# A nanobody against a chemoreceptor zinc-binding domain

The target is a chemoreceptor zinc-binding domain-containing protein from Pseudomonadota.

Target sequence: MDFDAAIAAHADWKVNFRIALATHSTVDAQRACSDKICVLGHWLHGEARSKLAGDKTYLQCVEAHRDFHEAAGEVAGAINRRDFQRAADMIDVGSKFHDASMRVAVAVRRLKTLAPA

Starting nanobody: AVQLQASGGGFVQPGGSLRLSCAASGFTDRIKGMGWFRQAPGKEREFVSYIRWSGGSTYYEDSVKGRFTISRDNSKNTVYLQMNSLRAEDTATYYCAARTGPLIIAGDNIYWGQGTQVTVSS

The two are predicted to dock like this:
Amino acid sequence: MDFDAAIAAHADWKVNFRIALATHSTVDAQRACSDKICVLGHWLHGEARSKLAGDKTYLQCVEAHRDFHEAAGEVAGAINRRDFQRAADMIDVGSKFHDASMRVAVAVRRLKTLAPA
Amino acid sequence: AVQLQASGGGFVQPGGSLRLSCAASGFTDRIKGMGWFRQAPGKEREFVSYIRWSGGSTYYEDSVKGRFTISRDNSKNTVYLQMNSLRAEDTATYYCAARTGPLIIAGDNIYWGQGTQVTVSS
């Protein structure tokens, strides 16, 4: 598992949302809301589940990642409904999405220290 | 893959101008648009400007409207950011980005260049 790439990939969600907001474009809400399709999600629900079952750091990462995709799905829904001001507010500092993004990054960094490279 | 090379940063006094450029190479036929983001120390990377390949529509963050202009050289797969009336708050590392697919959340449809530093100081 490339943990640094996973952090970067999740940071790119905000970039894609910023571009969508600026261009008034639609985004893939189904992909946004799923915590199992991305590389990190596949690893968390596959290999990591069997190797790290019950580990508190692992469980915190699963929860943070699920919360992130739930928030991302809500942002994507607002964008696709053309509610652009609401979507912009939903990704700013203090938002559910922003807080979840930070928690995912922290949790993945902690998992990096537990798992061999 | 798409490779991006950004240049044109530097030191400038308030009220001054700089022109950034970003040249794309590799699988450039799939580029749907290019843009600029910036990141100041201690802040998140923020949207600055974007140009759509089809139709050439341009988009700007509100704080730079009227001061910054994004443009494209079709013959070189190069975009430019003309930055006029620069302010201290424009100080940041500027990153160009290229988008090659639909606006979906996938890391493989956005490519990043190396940053170029812009410093606005008296």

All structures and outcomes here are computed, and none is measured. Residues are numbered sequentially along each chain, not by an antibody scheme.

The starting design binds in the model through its framework, CDR2 and CDR3. Its aromatic residues F37, F47, Y50, Y59 and W112 cover a helical strip formed by target V15, I19, A22 and T23. Binder E44 makes a salt bridge with target K14 and a hydrogen bond to target H98, while binder W112 hydrogen-bonds to target D12 and binder R52 to the backbone of target T23.

In CDR3, L103 lies against target I19 and A20, I104 against target D28, I105 against target W13 and N16, and I110 against target N16. All mutations are in the binder, and each variant is compared with the parent sequence, the best design up to that point.

## Y50I

The Y50I change seems to hurt predicted binding. The CDR2 tyrosine spans target I19 and T23, whereas isoleucine reaches only I19. The shorter side chain probably covers too little of the helix, and a new contact between binder I110 and target V15 does not compensate. Y50 stays.

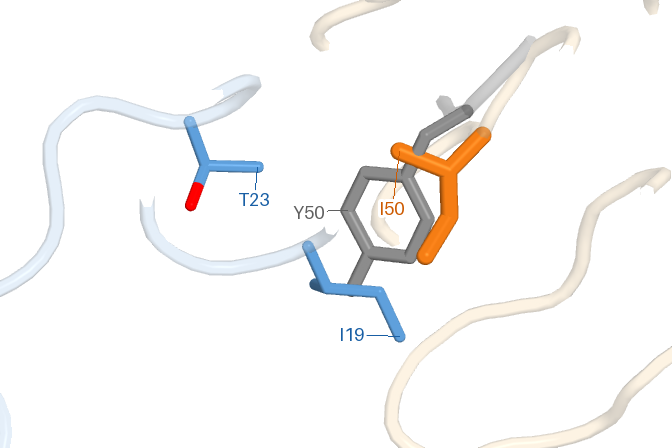
Y50I beside target I19 and T23, with the old side chain gray, the new one orange and target residues blue. Here and below, any dashes link polar atoms that lie close in one sampled model; the text follows the consensus of the predictions, so the two can differ.

## I105F

The I105F variant is expected to bind on par with the parent sequence. Phenylalanine leaves target W13 and N16 for target R31, and binder N109 gains a hydrogen bond to target N16. The exchange looks even and is not adopted.

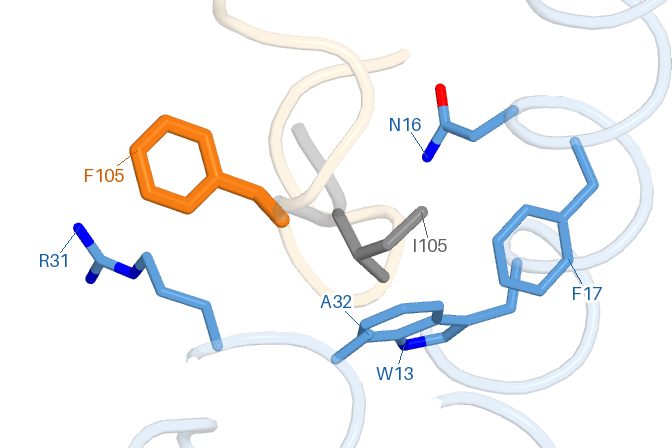
I105F among target W13, N16, F17, R31 and A32.

## I105T

In the presence of I105T, modelled binding appears unaffected. Threonine keeps contact with target W13, adds a backbone hydrogen bond to it, and trades target N16 for A32. Position 105 apparently tolerates quite different side chains. The parent sequence is unchanged.

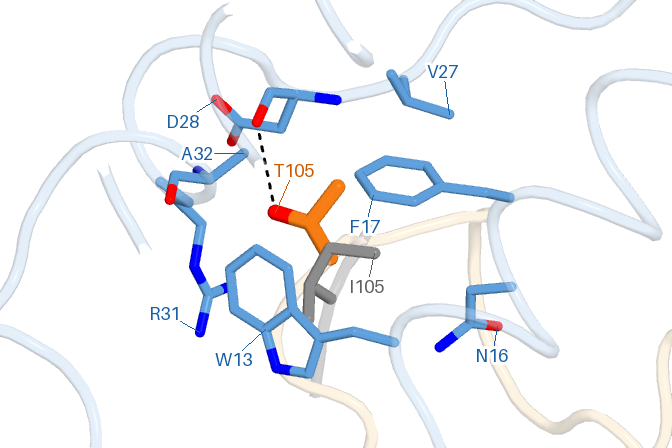
I105T with nearby target residues, including W13, N16 and A32.

## R99Y/A106P/I110N

The R99Y/A106P/I110N change seems to hurt predicted binding severely and is dropped. No reliable pose emerges, so the new contacts are unknown. In the parent sequence, R99 and A106 only graze the target, while I110 rests on target N16. A polar residue at 110, a loop-stiffening proline or a ring at 99 could each be responsible.

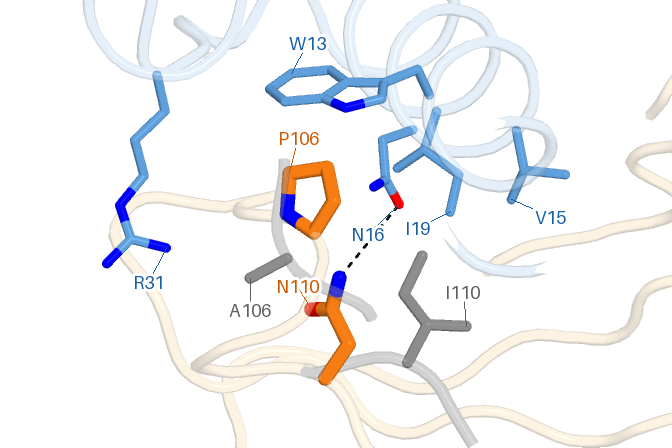
A106P and I110N near target W13, V15, N16, I19 and R31.

## R30S/N109A/I110S

The R30S/N109A/I110S variant is predicted to bind far more weakly than the parent sequence, with no dependable placement, and is discarded. Binder R30 has no stable contact to lose, and N109 only brushes target N16. Suspicion therefore falls on the loss of the nonpolar bulk of I110, although that mutation is not isolated.

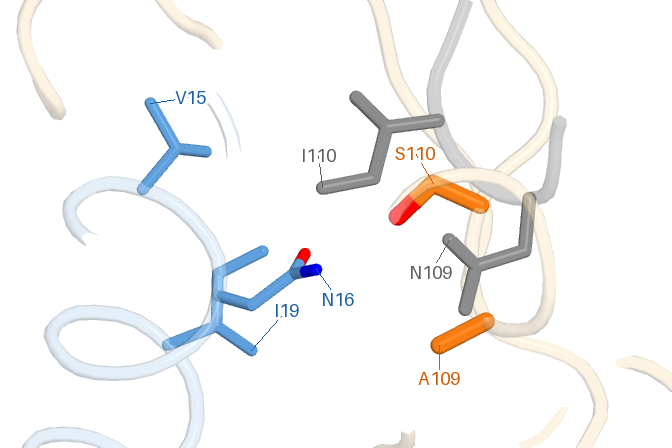
I110S and N109A near target V15, N16 and I19.

## Y59M/G107Y/I110A

With Y59M/G107Y/I110A, computed binding appears greatly diminished, and the pose is uncertain. The mutations remove a ring from target A22 and T23, replace a flexible glycine near target D12 with a bulky residue, and shorten the side chain against target N16. Their effects cannot be separated, and none is kept.

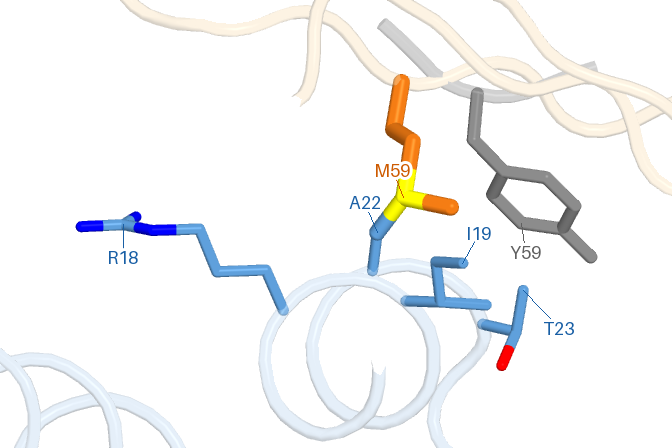
Y59M beside target R18, I19, A22 and T23.

## L103I/I105Y/A106M

The L103I/I105Y/A106M change seems to help predicted binding, and this variant becomes the parent sequence. Where A106 merely skims target N16 and R31, methionine settles against target W13, N16, F17 and V27. Binder I103 retains target I19 and A20 and adds S25, while Y105 moves from target W13 and N16 to R31. Binder I104 gains a main-chain hydrogen bond with the backbone of target D28, and N109 gains a hydrogen bond to target N16.

A long, flexible methionine suits this largely nonpolar patch and plausibly contributes, but the credit belongs to the three mutations together.

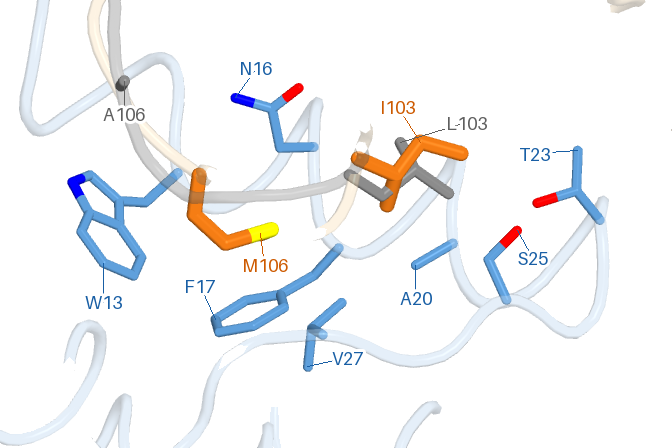
L103I and A106M among target W13, N16, F17, A20, T23, S25 and V27.

## R30S/R52L/I104V

The R30S/R52L/I104V variant is expected to bind about as well as the parent sequence and is not adopted. Leucine gives up the hydrogen bond that R52 now makes to target S25. Valine preserves the contacts with target V27 and D28, and position 30 remains unengaged. Elsewhere, binder I110 gains target V15 while N109 loses its bond to target N16.

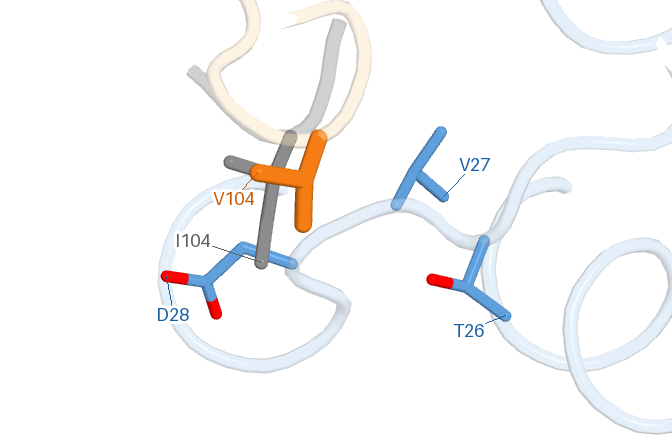
I104V beside target T26, V27 and D28.

## Y50H/R52L/N109R

In the presence of Y50H/R52L/N109R, modelled binding appears diminished, so the parent sequence stands. Arginine at 109 swaps a hydrogen bond to target N16 for a salt bridge with target D12, and I110 gains target V15. However, L52 loses target S25 and H50 loses target T23. Since R52L is tolerated in the preceding variant, the likeliest cost is reduced coverage at position 50, as with Y50I.

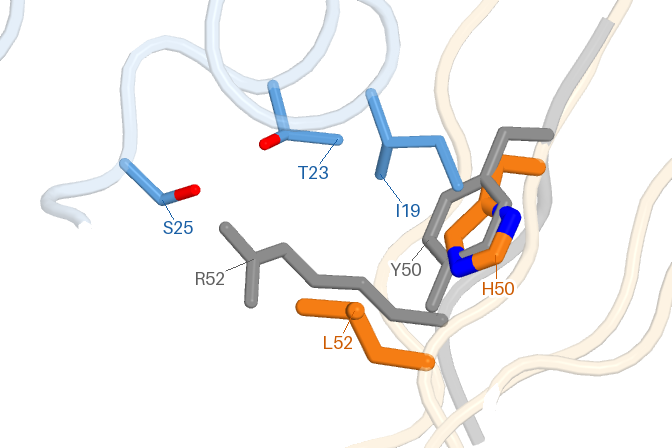
Y50H and R52L near target I19, T23 and S25.

## R52Y/Y59N/R99W

The R52Y/Y59N/R99W change seems to hurt predicted binding badly, yields no trustworthy pose, and is dropped. Asparagine may be a poor substitute for the ring on target A22 and T23, and tryptophan may crowd target N16 and I19, which R99 only skirts. The arginine bonded to target S25 is also replaced, so the cause remains open.

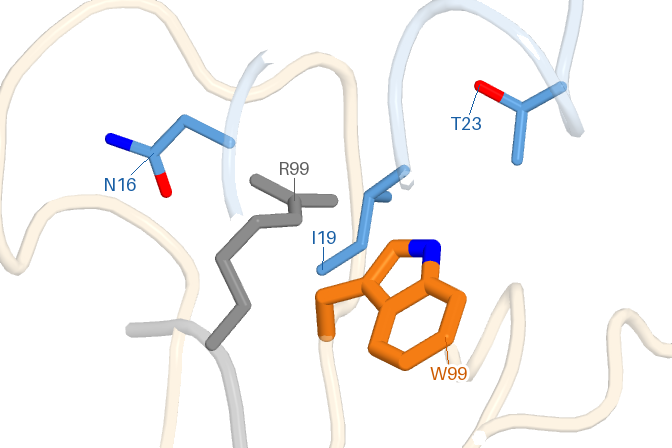
R99W near target N16, I19 and T23.

## I104V

The I104V variant is predicted to bind on par with the parent sequence and is not kept. Valine loses packing against target D28 but retains target V27 and the backbone hydrogen bond with D28. The main chain probably matters more here than one extra carbon.

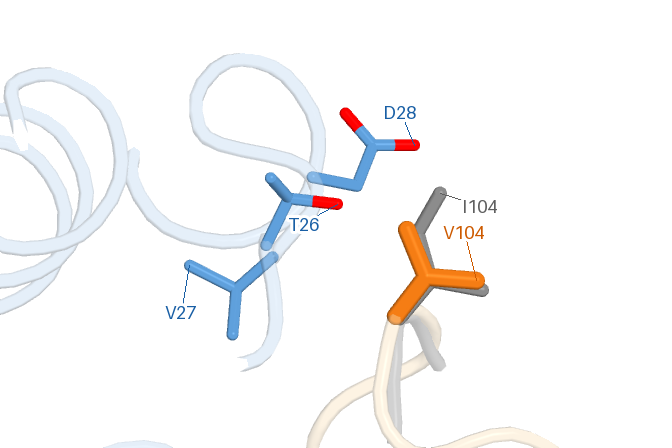
I104V against target T26, V27 and D28.

## R30S

With R30S, computed binding appears unaffected. Neither side chain makes a lasting target contact from this CDR1 position, which fits the neutral result. R30 stays.

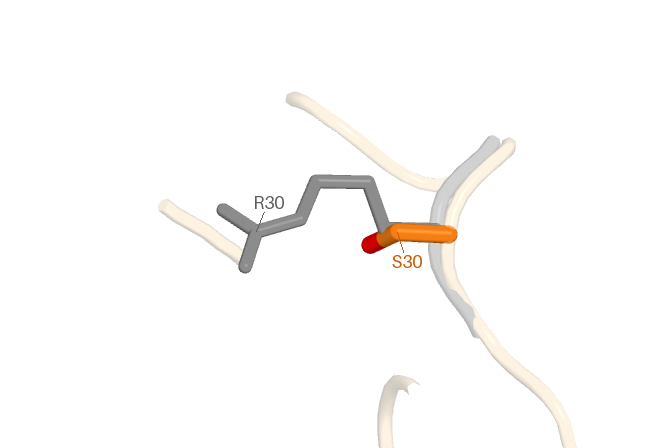
R30S, with no target residue close enough to be drawn.

## R52G/M106V/I110S

The R52G/M106V/I110S change seems to hurt predicted binding greatly and is discarded. The binder cannot be placed with confidence. Valine may be too short to cover target W13, F17 and V27 as methionine does, glycine may loosen CDR2, and I110 again gives way to a smaller residue beside target N16.

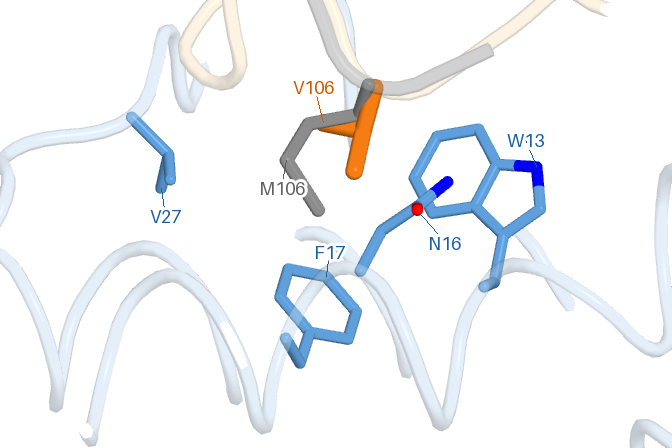
M106V among target W13, N16, F17 and V27.

## Y50S/I103L/I110T

The Y50S/I103L/I110T variant is expected to bind far more weakly than the parent sequence and is set aside, with no reliable pose. Leucine at 103 is already accommodated in the starting design. The small polar residues at 50 and 110 are thus likelier causes, since they remove nonpolar surface facing target I19, T23 and N16.

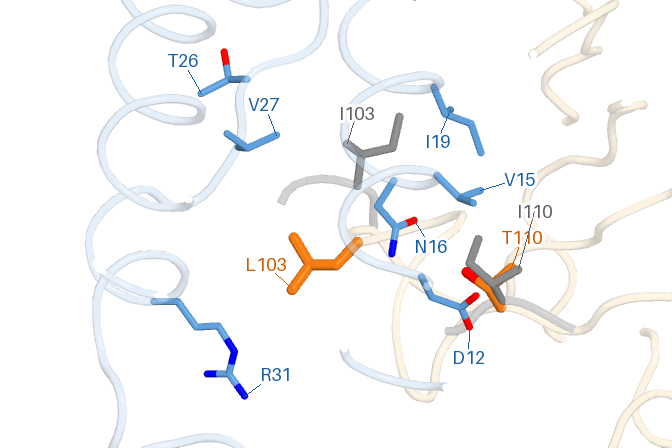
I103L and I110T, laid onto the parent's pose, near target residues including V15, N16, I19 and V27.

## R52L/I104V/N109K

In the presence of R52L/I104V/N109K, modelled binding appears enhanced, and all three mutations are carried forward. Binder L52 loses the bond to target S25, V104 keeps target V27 and D28, and K109 exchanges the bond to target N16 for a glancing contact with target D12. Nearby, Y105 gains target D28, M106 gains target A20, and D108 forms a backbone hydrogen bond to target N16, although Y50 loses target T23.

The neutral R30S/R52L/I104V variant points to lysine as the important difference in this combination. It makes no salt bridge, so it may act by adjusting CDR3 or through longer-range attraction to target D12.

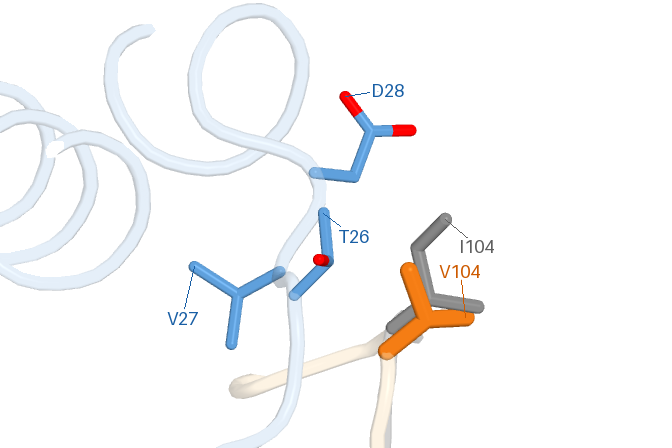
I104V next to target T26, V27 and D28.

## K32Y

The K32Y change seems to help predicted binding and joins the parent sequence. Neither residue at this CDR1 position steadily touches the target. Binder Y50 regains target T23, Y105 gains target W13, and I103 trades target T23 for N16, while V104 loses its packing against target V27 and D28. The effect is presumably indirect, and the contacts do not clearly explain it.

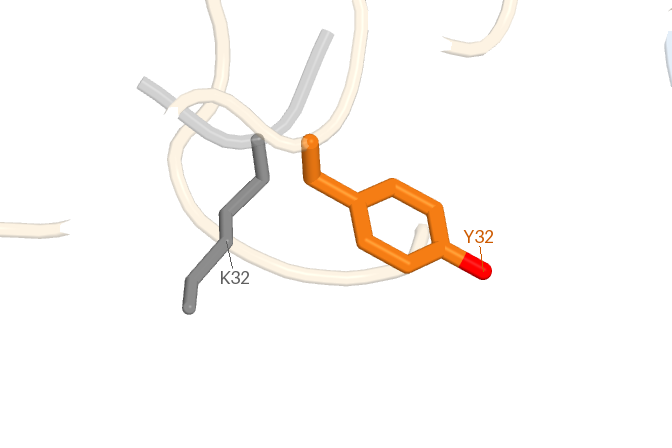
K32Y, with no target residue near enough to be shown.

## D108F

The D108F variant is predicted to bind far more weakly than the parent sequence, so D108 stays. The backbone hydrogen bond to target N16 survives, but the pose shifts. Binder I103 loses target N16, I19 and A20, while R99 comes to rest on target I19. The small, charged aspartate may support a CDR3 arrangement that a large nonpolar ring disturbs.

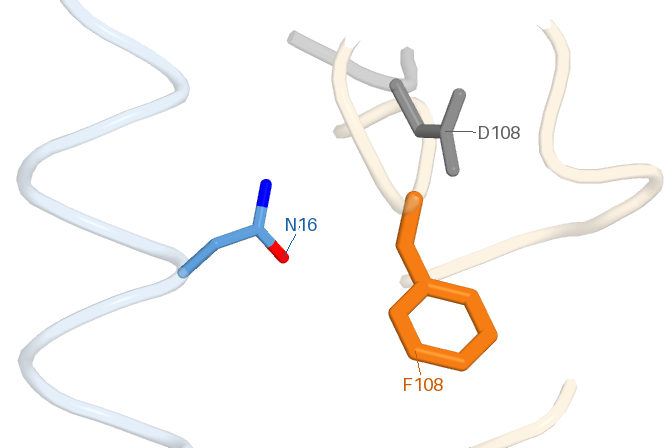
D108F beside target N16.

## Y59M

With Y59M, computed binding appears greatly diminished, and tyrosine is retained. Methionine still touches target A22 and T23, while L52 gains target T23 and V104 gains target V27. However, Y105 loses target W13 and R31, and D108 loses its bond to target N16. The local contacts do not explain so large a loss. Perhaps the rigid ring helps seat the whole binder.

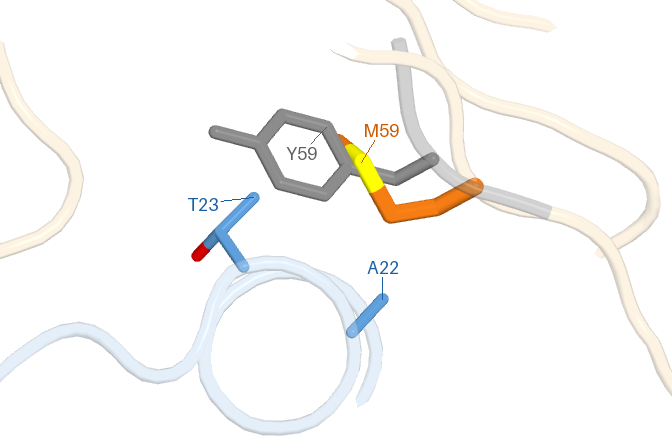
Y59M against target A22 and T23.

## The final design

The best design carries K32Y/R52L/L103I/I104V/I105Y/A106M/N109K. It is predicted to bind far better than the starting design, and its interface is modelled with confidence.

Final sequence: AVQLQASGGGFVQPGGSLRLSCAASGFTDRIYGMGWFRQAPGKEREFVSYILWSGGSTYYEDSVKGRFTISRDNSKNTVYLQMNSLRAEDTATYYCAARTGPIVYMGDKIYWGQGTQVTVSS

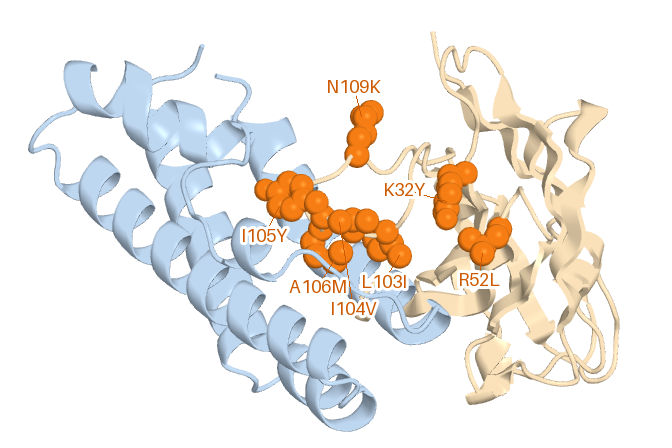
The final complex, with the target pale blue, the binder pale orange and the side chains that differ from the start as orange spheres.

## What the target wants from a binder

The predictions favor aromatic cover of the target helix from V15 to T23, especially by tyrosines at binder positions 50 and 59. Framework F37, F47, E44 and W112 keep their contacts in the final design, although no variant tests them.

In CDR3, the favored combination places I103 on target I19 and A20, Y105 on target W13 and R31, and a long nonpolar M106 against target W13, F17 and V27. Binder I110 covers target D12, V15 and N16. Hydrogen bonds complete the fit: isoleucine or valine at 104 pairs with the backbone of target D28, and binder R99, M106 and D108 all bond to target N16. Tyrosine at 32 is favored without steady contact, as is lysine at 109 alongside L52 and V104.

The predictions argue against smaller side chains at 50, loss of the ring at 59, and phenylalanine at 108. Small or polar residues at 110 are also best avoided, since every variant carrying one fares far worse, though always in the company of other mutations.